User: The target is a sterol-binding protein from Sporosarcina.

Target sequence: MVIEYEKGLQQTWLEIERKLNDDSAPIQGLNVSYGFNLSGEESGNYVLVFADNQASVTAKETDEADCTLTMKVEDFYKLLAGKLNTTTAFMMGKLKVKGSLGLALKLENILTQYRF

Starting binder: SSLKEILKELLDINQRAFLVFFAKFVEERKANGEPVSEEEENLEVVVTEEKIESLDEYEAYIKKAQKYFKGDEKAEKIFEIFKEIFKILKKLIN

The predicted pose of the binder on its target:
Amino acid sequence: MVIEYEKGLQQTWLEIERKLNDDSAPIQGLNVSYGFNLSGEESGNYVLVFADNQASVTAKETDEADCTLTMKVEDFYKLLAGKLNTTTAFMMGKLKVKGSLGLALKLENILTQYRF
Amino acid sequence: SSLKEILKELLDINQRAFLVFFAKFVEERKANGEPVSEEEENLEVVVTEEKIESLDEYEAYIKKAQKYFKGDEKAEKIFEIFKEIFKILKKLIN
Repeated sequence: MVIEYEKGLQQTWLEIERKLNDDSAPIQGLNVSYGFNLSGEESGNYVLVFADNQASVTAKETDEADCTLTMKVEDFYKLLAGKLNTTTAFMMGKLKVKGSLGLALKLENILTQYRF
Repeated sequence: SSLKEILKELLDINQRAFLVFFAKFVEERKANGEPVSEEEENLEVVVTEEKIESLDEYEAYIKKAQKYFKGDEKAEKIFEIFKEIFKILKKLIN
């Protein structure tokens, strides 16, 4: 039997959740939800909630999130690596935002404080 | 693609860039402790994933946003650049 091992989207989200909770200083006092509609070789819809000085991720529909980001998974990985200019991506249509654009800018600032 | 299609793409980029400019302006004022009205916060909200569909809608958005730049000379200058680009693109598309 051949077992193919890949770092996948689910594993990536587990790491994100763990690191945000290991050092929650950047998310202190936040009460906000972020939707992610990710497409490409992998796809999925996820909601990241910052509440009670903790982060939680659930794979579910993003309709009720305060700010929803729609992007390709490869661009999501660039965002996590601090290699995506979200302003340029939004202006060029590579990143779609529903909800507060200010919240989207804040999320980038939060995520770039971590090494994923 | 046709020249008109390219001009419409440039208009979309201009609209999106203005949205980013306005959102950054609002967020900076919040960070400095300046008052930000509910109307002003609502202008930075993108209610759909699609671009603004019409020239009339974008023009109305620009007019509503203009008053929030008063008293900030640099922001007023940047706003005028966006407005001039819009005028040019609107004229060329028509």

Expert: All structures and outcomes here come from computation, with none measured by experiment.

User: Is the binder predicted to bind the target better with R16→I + E49→P?

Expert: No, far worse. In the starting design, our reference, binder R16 in helix 1 hydrogen-bonds to the backbone of target F90 and lies against F90 and M91. Binder loop residue E49 grazes target T70, K96 and K98. The variant has no reliable pose. Isoleucine cannot supply that hydrogen bond and proline restricts the loop, so either could be responsible.

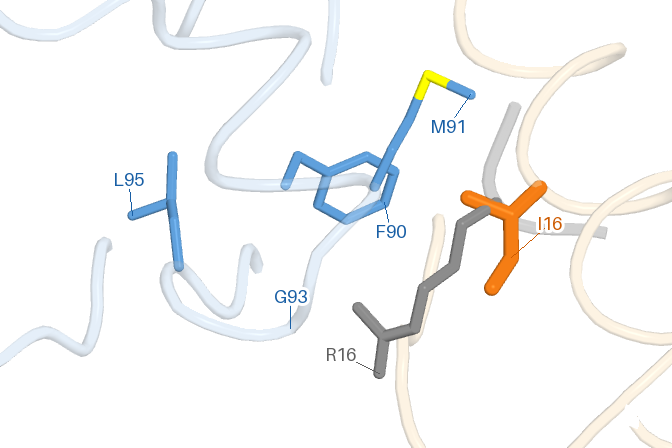
R16→I beside target F90, M91, G93 and L95, with the old side chain gray, the new one orange and target residues blue. Each close-up shows one of several predicted models, with close polar atoms joined by dashes; the description keeps to bonds found in a majority of the models.

User: Does K8→R + I62→V push the predicted affinity up or down?

Expert: Neither direction, it seems, so the reference stays. Binder positions 8 in helix 1 and 62 in helix 3 make no lasting target contact before or after these conservative mutations.

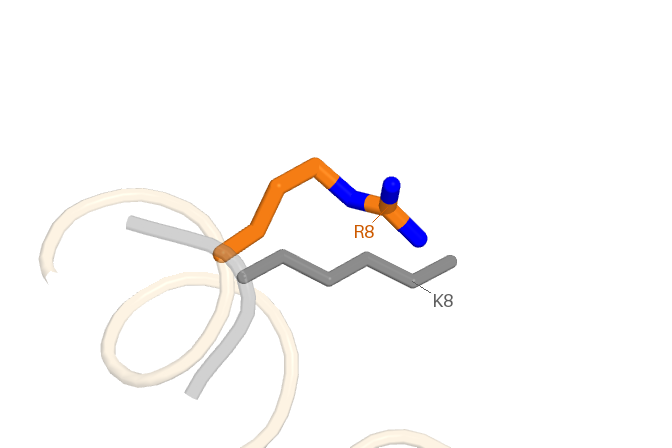
K8→R, with no target residue near enough to show.

User: Would R16→F + V46→L strengthen the binder's modelled grip?

Expert: No, it weakens the predicted grip greatly. In the reference, binder R16 hydrogen-bonds to target F90, and loop residue V46 pairs backbones with target G99. The variant cannot be placed with confidence. Leucine can still form backbone bonds, whereas phenylalanine lacks arginine's side-chain donors, which may matter more.

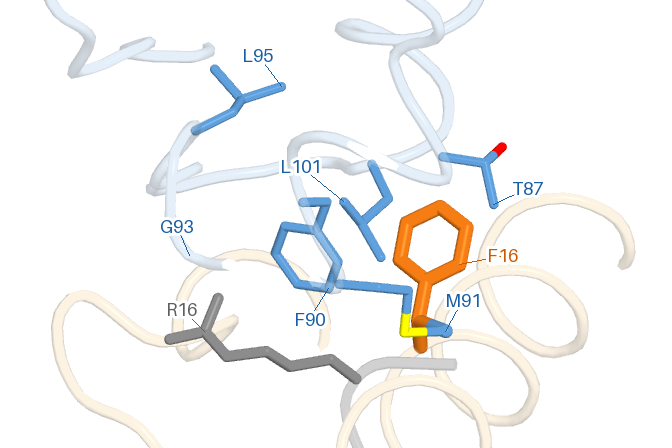
R16→F among target T87, F90, M91 and L101.

User: Does predicted binding get worse or better with the V46→E + E49→D variant?

Expert: Most likely neither, and the reference stands. In the binder's loop, position 46 loses its backbone bond to target G99, and the shorter D49 brushes only target K96. Binder V20 gains contact with target L101, perhaps offsetting the loss.

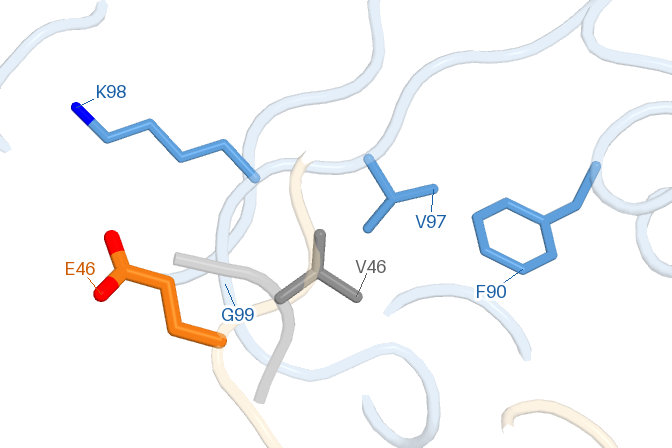
V46→E near target F90, V97, K98 and G99.

User: Is binding expected to improve with A17→M + E49→S?

Expert: No, it is predicted to be worse. Binder A17 in helix 1 rests against target M91, while E49 only skims the target's strands. No dependable pose emerges for the variant. Methionine may crowd a spot suited to alanine, though its effect cannot be separated from the serine's.

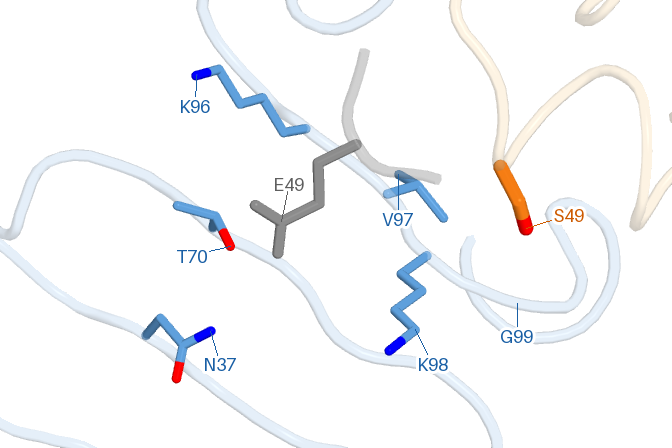
E49→S, overlaid on the reference pose, near target T70, K96 and K98.

User: In your view, does R16→E + A17→I + K24→E + E44→S move computed affinity up or down?

Expert: Far down, with no trustworthy pose. In the reference, binder R16 and A17 cover the target's F90 and M91 patch, K24 in helix 1 meets target L105, and loop residue E44 pairs backbones with target L101. Two charge reversals and a bulkier residue at 17 plausibly spoil the helix's fit to this nonpolar surface.

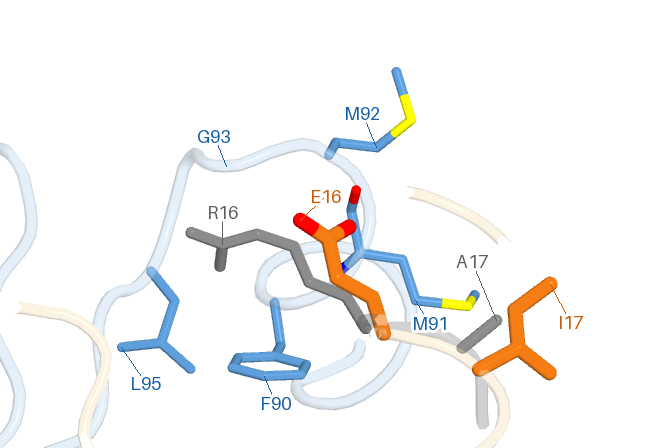
R16→E + A17→I beside target F90, M91 and M92.

User: Would D12→L + L19→F + S37→N + K83→L tighten the predicted grip?

Expert: Yes, modelled binding strengthens greatly, and this variant becomes the reference. In helix 1, binder L19 lay against target F90, whereas F19 just grazes target L101. Binder positions 12 in helix 1, 37 in a loop and 83 in helix 4 have no steady target contact either way.

Elsewhere, binder V20 gains target M91. V45 trades its contact with target G99 for a backbone hydrogen bond to L101, and V46 now rests on G99 instead of bonding to it. The binder may be settling into a better fit, but no single mutation can be credited.

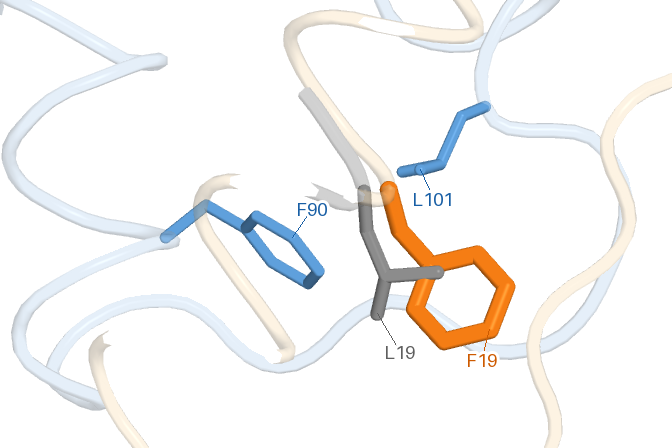
L19→F beside target F90 and L101.

User: Does the binder do better in the predictions with R16→P + A23→L?

Expert: No, far worse. In the new reference, binder R16 hydrogen-bonds to the backbones of target F90 and M91, and A23 in helix 1 sits against target L101. The variant's placement is uncertain. Proline probably disturbs the helix as well as removing those bonds, and leucine may be too large at 23.

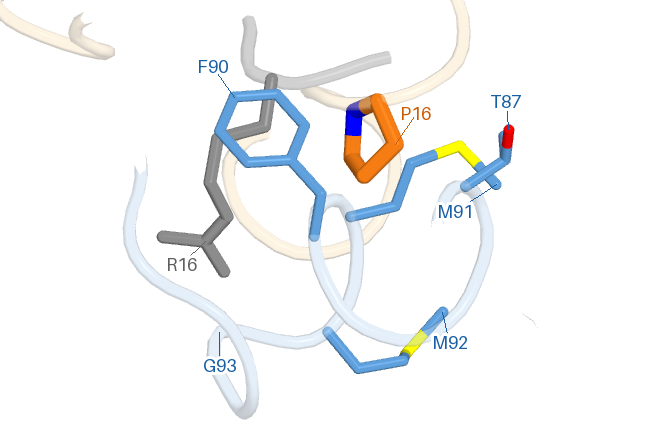
R16→P, overlaid on the reference pose, near target T87, F90, M91 and M92.

User: Which way does V36→E + E41→A push the expected affinity?

Expert: Up, and both mutations join the reference. Neither binder position, 36 in a loop or 41 in helix 2, holds a target contact before or after. Binder E49 now settles against target K96, which could suit their opposite charges, but any link to the mutations is indirect.

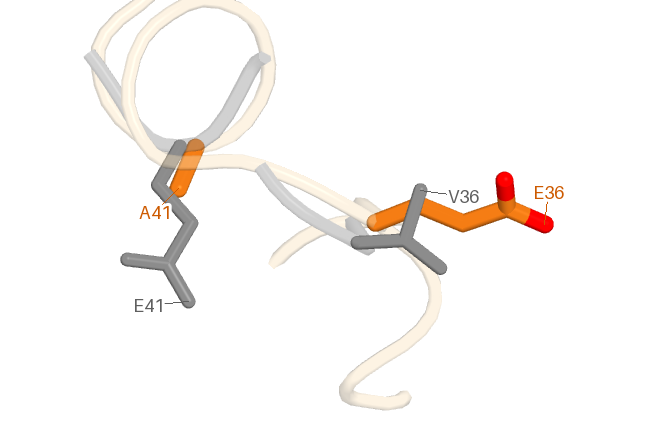
V36→E + E41→A, with no target residue close enough to draw.

User: Would I13→L + R16→M + V20→D + V45→N strengthen the modelled hold on the target?

Expert: No, the predicted hold is much weaker, with no reliable pose. In the reference, binder I13 touches target M92, R16 bonds to M91's backbone, and V45 pairs backbones with L101. Binder V20, on helix 1 like I13, nestles against target T87, F90 and M91. Burying aspartate there is likely costly, and methionine cannot replace arginine's hydrogen bond.

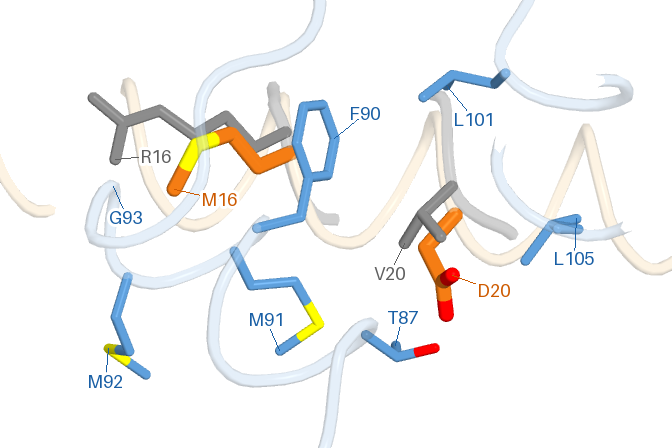
R16→M + V20→D, overlaid on the reference pose, facing target T87, F90, M91 and L101.

User: Is computed binding worse or better with R16→I + F19→W + A23→P + K24→H?

Expert: Much worse, most likely. All four lie in binder helix 1, where R16 engages target F90 and M91, F19 skims and A23 touches target L101, and K24 hydrogen-bonds to target T87 while lying along L105. The variant has no dependable pose. A proline within the helix and lost hydrogen bonds are both plausible causes.

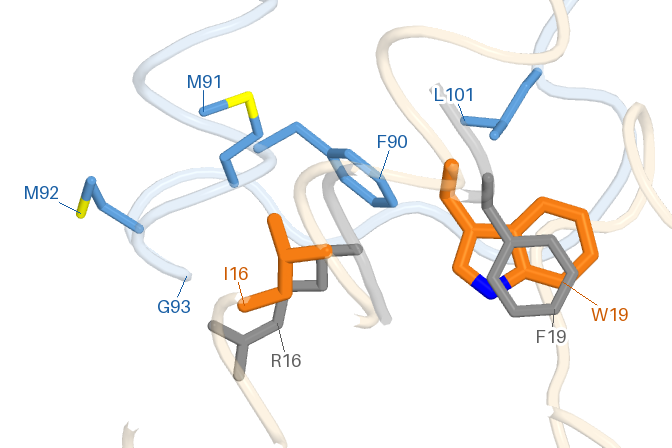
R16→I + F19→W, overlaid on the reference pose, near target F90, M91 and L101.

User: Is the binder predicted to bind better with E9→F + A17→L + F19→M + V45→S?

Expert: No, far worse. Binder E9 in helix 1 and F19 only brush target M92 and L101, respectively, while A17 meets target M91 and V45 bonds to L101's backbone. The new contacts cannot be assigned confidently. Crowding at 17 would fit the earlier methionine and isoleucine variants, although none isolates it.

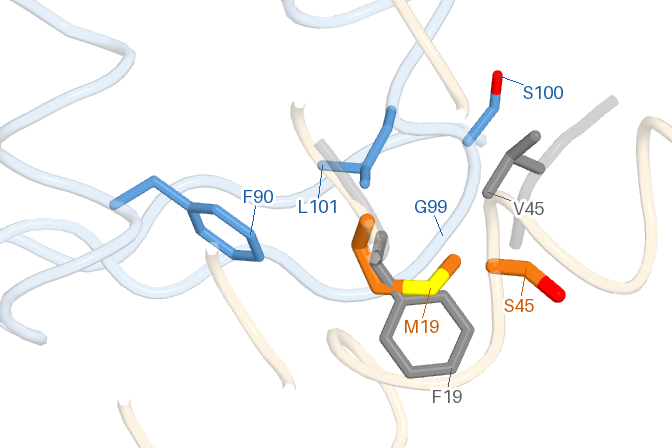
V45→S + F19→M, overlaid on the reference pose, near target F90, G99, S100 and L101.

User: Does E57→T + K64→L send the modelled affinity up or down?

Expert: Sharply down, and the pose becomes uncertain. Both residues sit in binder helix 3 with no steady target contact in the reference, so the contacts do not explain this.

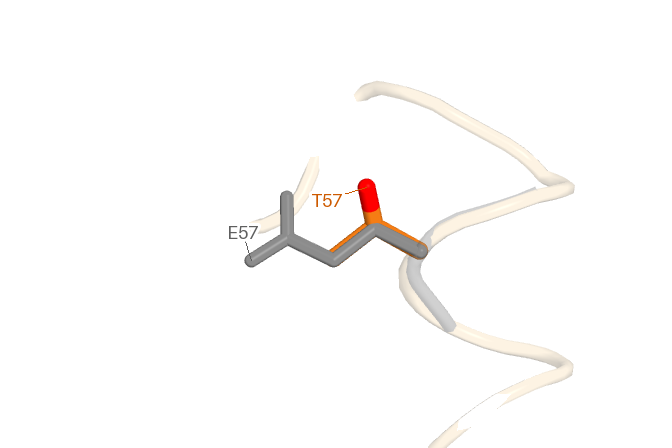
E57→T, overlaid on the reference pose, with no target residue near enough to show.

User: Would I62→V + K64→L strengthen the expected grip?

Expert: No, it weakens the predicted grip. These helix 3 positions make no lasting target contact before or after. K64→L appears in this loss and the previous one, hinting that the lysine helps the binder's own structure, though it is never changed alone.

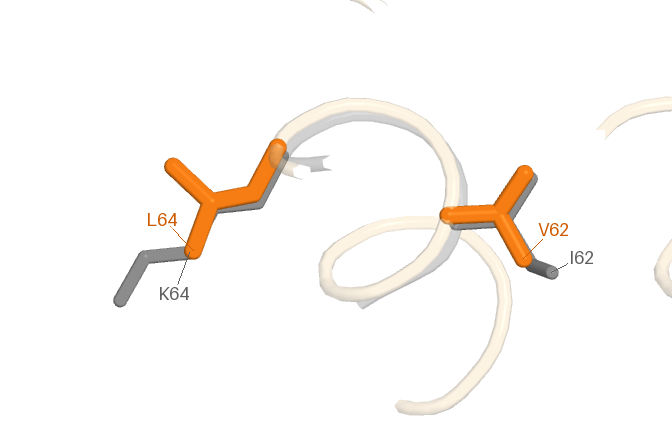
I62→V + K64→L, with no target residue within drawing range.

User: Does predicted binding get worse or better with L10→S + F79→H?

Expert: Most likely neither, so the reference is kept. Binder positions 10 in helix 1 and 79 in helix 4 lack steady target contacts in both designs. Binder V20 stops resting on target M91, and V47 on target L101, at no evident cost.

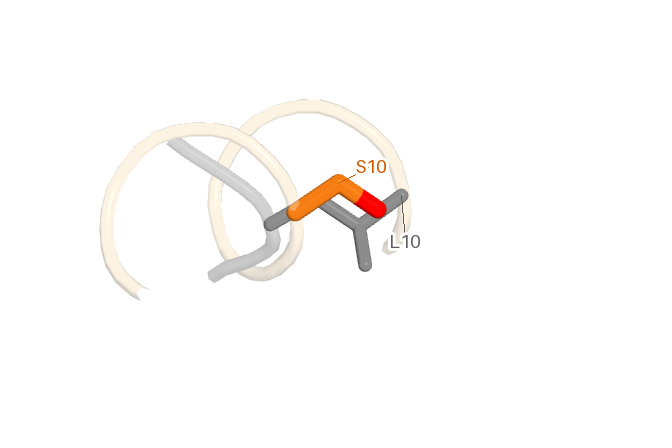
L10→S, with no target residue close enough to appear.

User: Is binding computed to be better with R16→P + E44→S?

Expert: No, far worse. In the reference, binder R16 hydrogen-bonds to target M91's backbone, and E44 to target S100. The variant cannot be placed reliably. Proline again probably costs both arginine's contacts and helix regularity, while serine may be too short to reach S100.

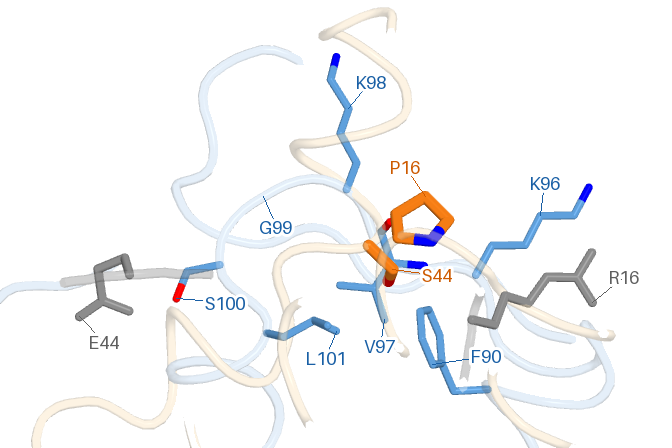
R16→P + E44→S, overlaid on the reference pose, near target F90, G99, S100 and L101.

User: Do you expect T48→D + I62→V to push affinity up or down?

Expert: Neither direction, the predictions suggest, and the reference is unchanged. Binder loop position 48 grazes target V97 and K98 with either side chain, and 62 still has no steady contact. Binder R16 picks up target G93 without apparent benefit.

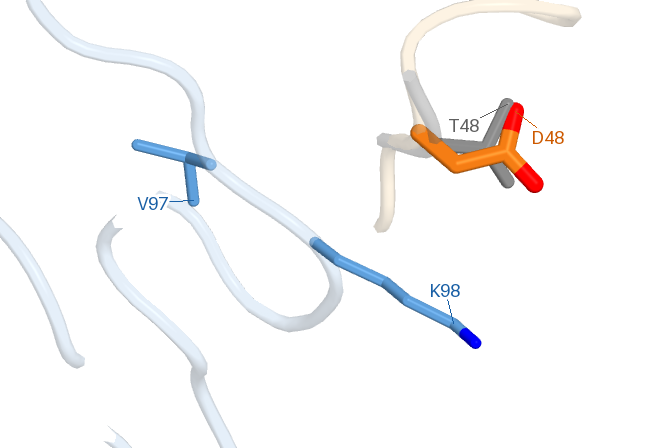
T48→D beside target V97 and K98.

User: Would A23→V + K24→A + E27→D + E49→D strengthen the modelled grip?

Expert: No, predicted binding weakens greatly. Binder V23 still meets target L101, and D49 still meets target K96. However, A24 loses lysine's hydrogen bond to target T87 and its packing against T87 and L105. Further along helix 1, D27 loses glutamate's contact with target G102, and binder A17 also parts from target M91. The shorter side chains at 24 and 27 seem unable to span the gap, though each mutation's share is unknown.

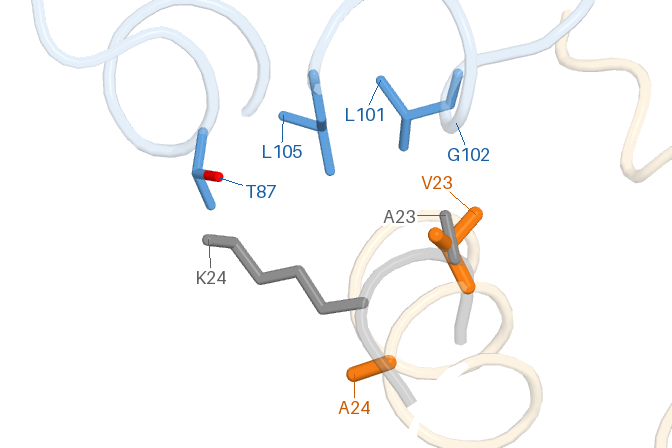
A23→V + K24→A facing target T87, L101, G102 and L105.

User: Which design comes out best overall?

Expert: The one carrying D12→L + L19→F + V36→E + S37→N + E41→A + K83→L, which is predicted to bind far better than the start.

Final binder: SSLKEILKELLLINQRAFFVFFAKFVEERKANGEPENEEEANLEVVVTEEKIESLDEYEAYIKKAQKYFKGDEKAEKIFEIFLEIFKILKKLIN

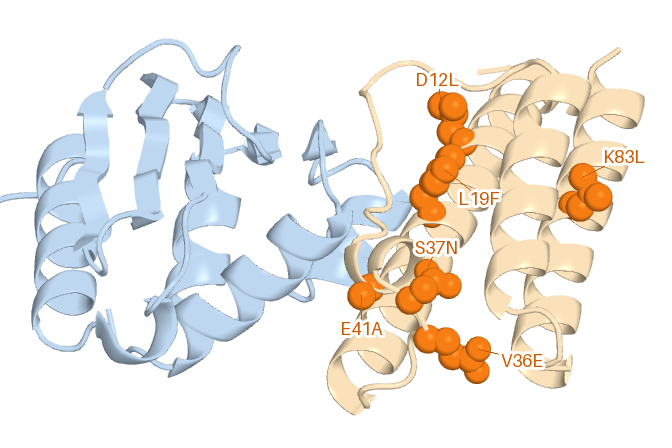
The whole final complex, with the target pale blue, the binder pale orange and side chains that differ from the start as orange spheres.

User: What does this target want from a binder?

Expert: The predictions favor a helix laid across the largely nonpolar surface of target T87, F90, M91, M92, L101 and L105. On the binder, they favor arginine at 16, whose long side chain can both pack and bond to the target's backbone; every variant replacing it fares far worse. Around it go nonpolar I13 and V20, small alanines at 17 and 23, and the long side chains of K24 and E27.

They also favor a binder loop running along target K96 to L101. V45 and V47 pair backbones with target L101 and G99, respectively, V46 rests on G99, E44 bonds to S100, and an acidic residue at 49 meets K96. Acidic residues appear tolerated at 46 and 48.

The things to avoid are proline in helix 1, bulk at 17 or 23, charge at 20, shorter residues at 24 and 27, and leucine at 64. These are inferences from combined mutations. Both predicted gains come mostly or wholly with changes outside the contact surface, so the rest of the binder deserves attention too.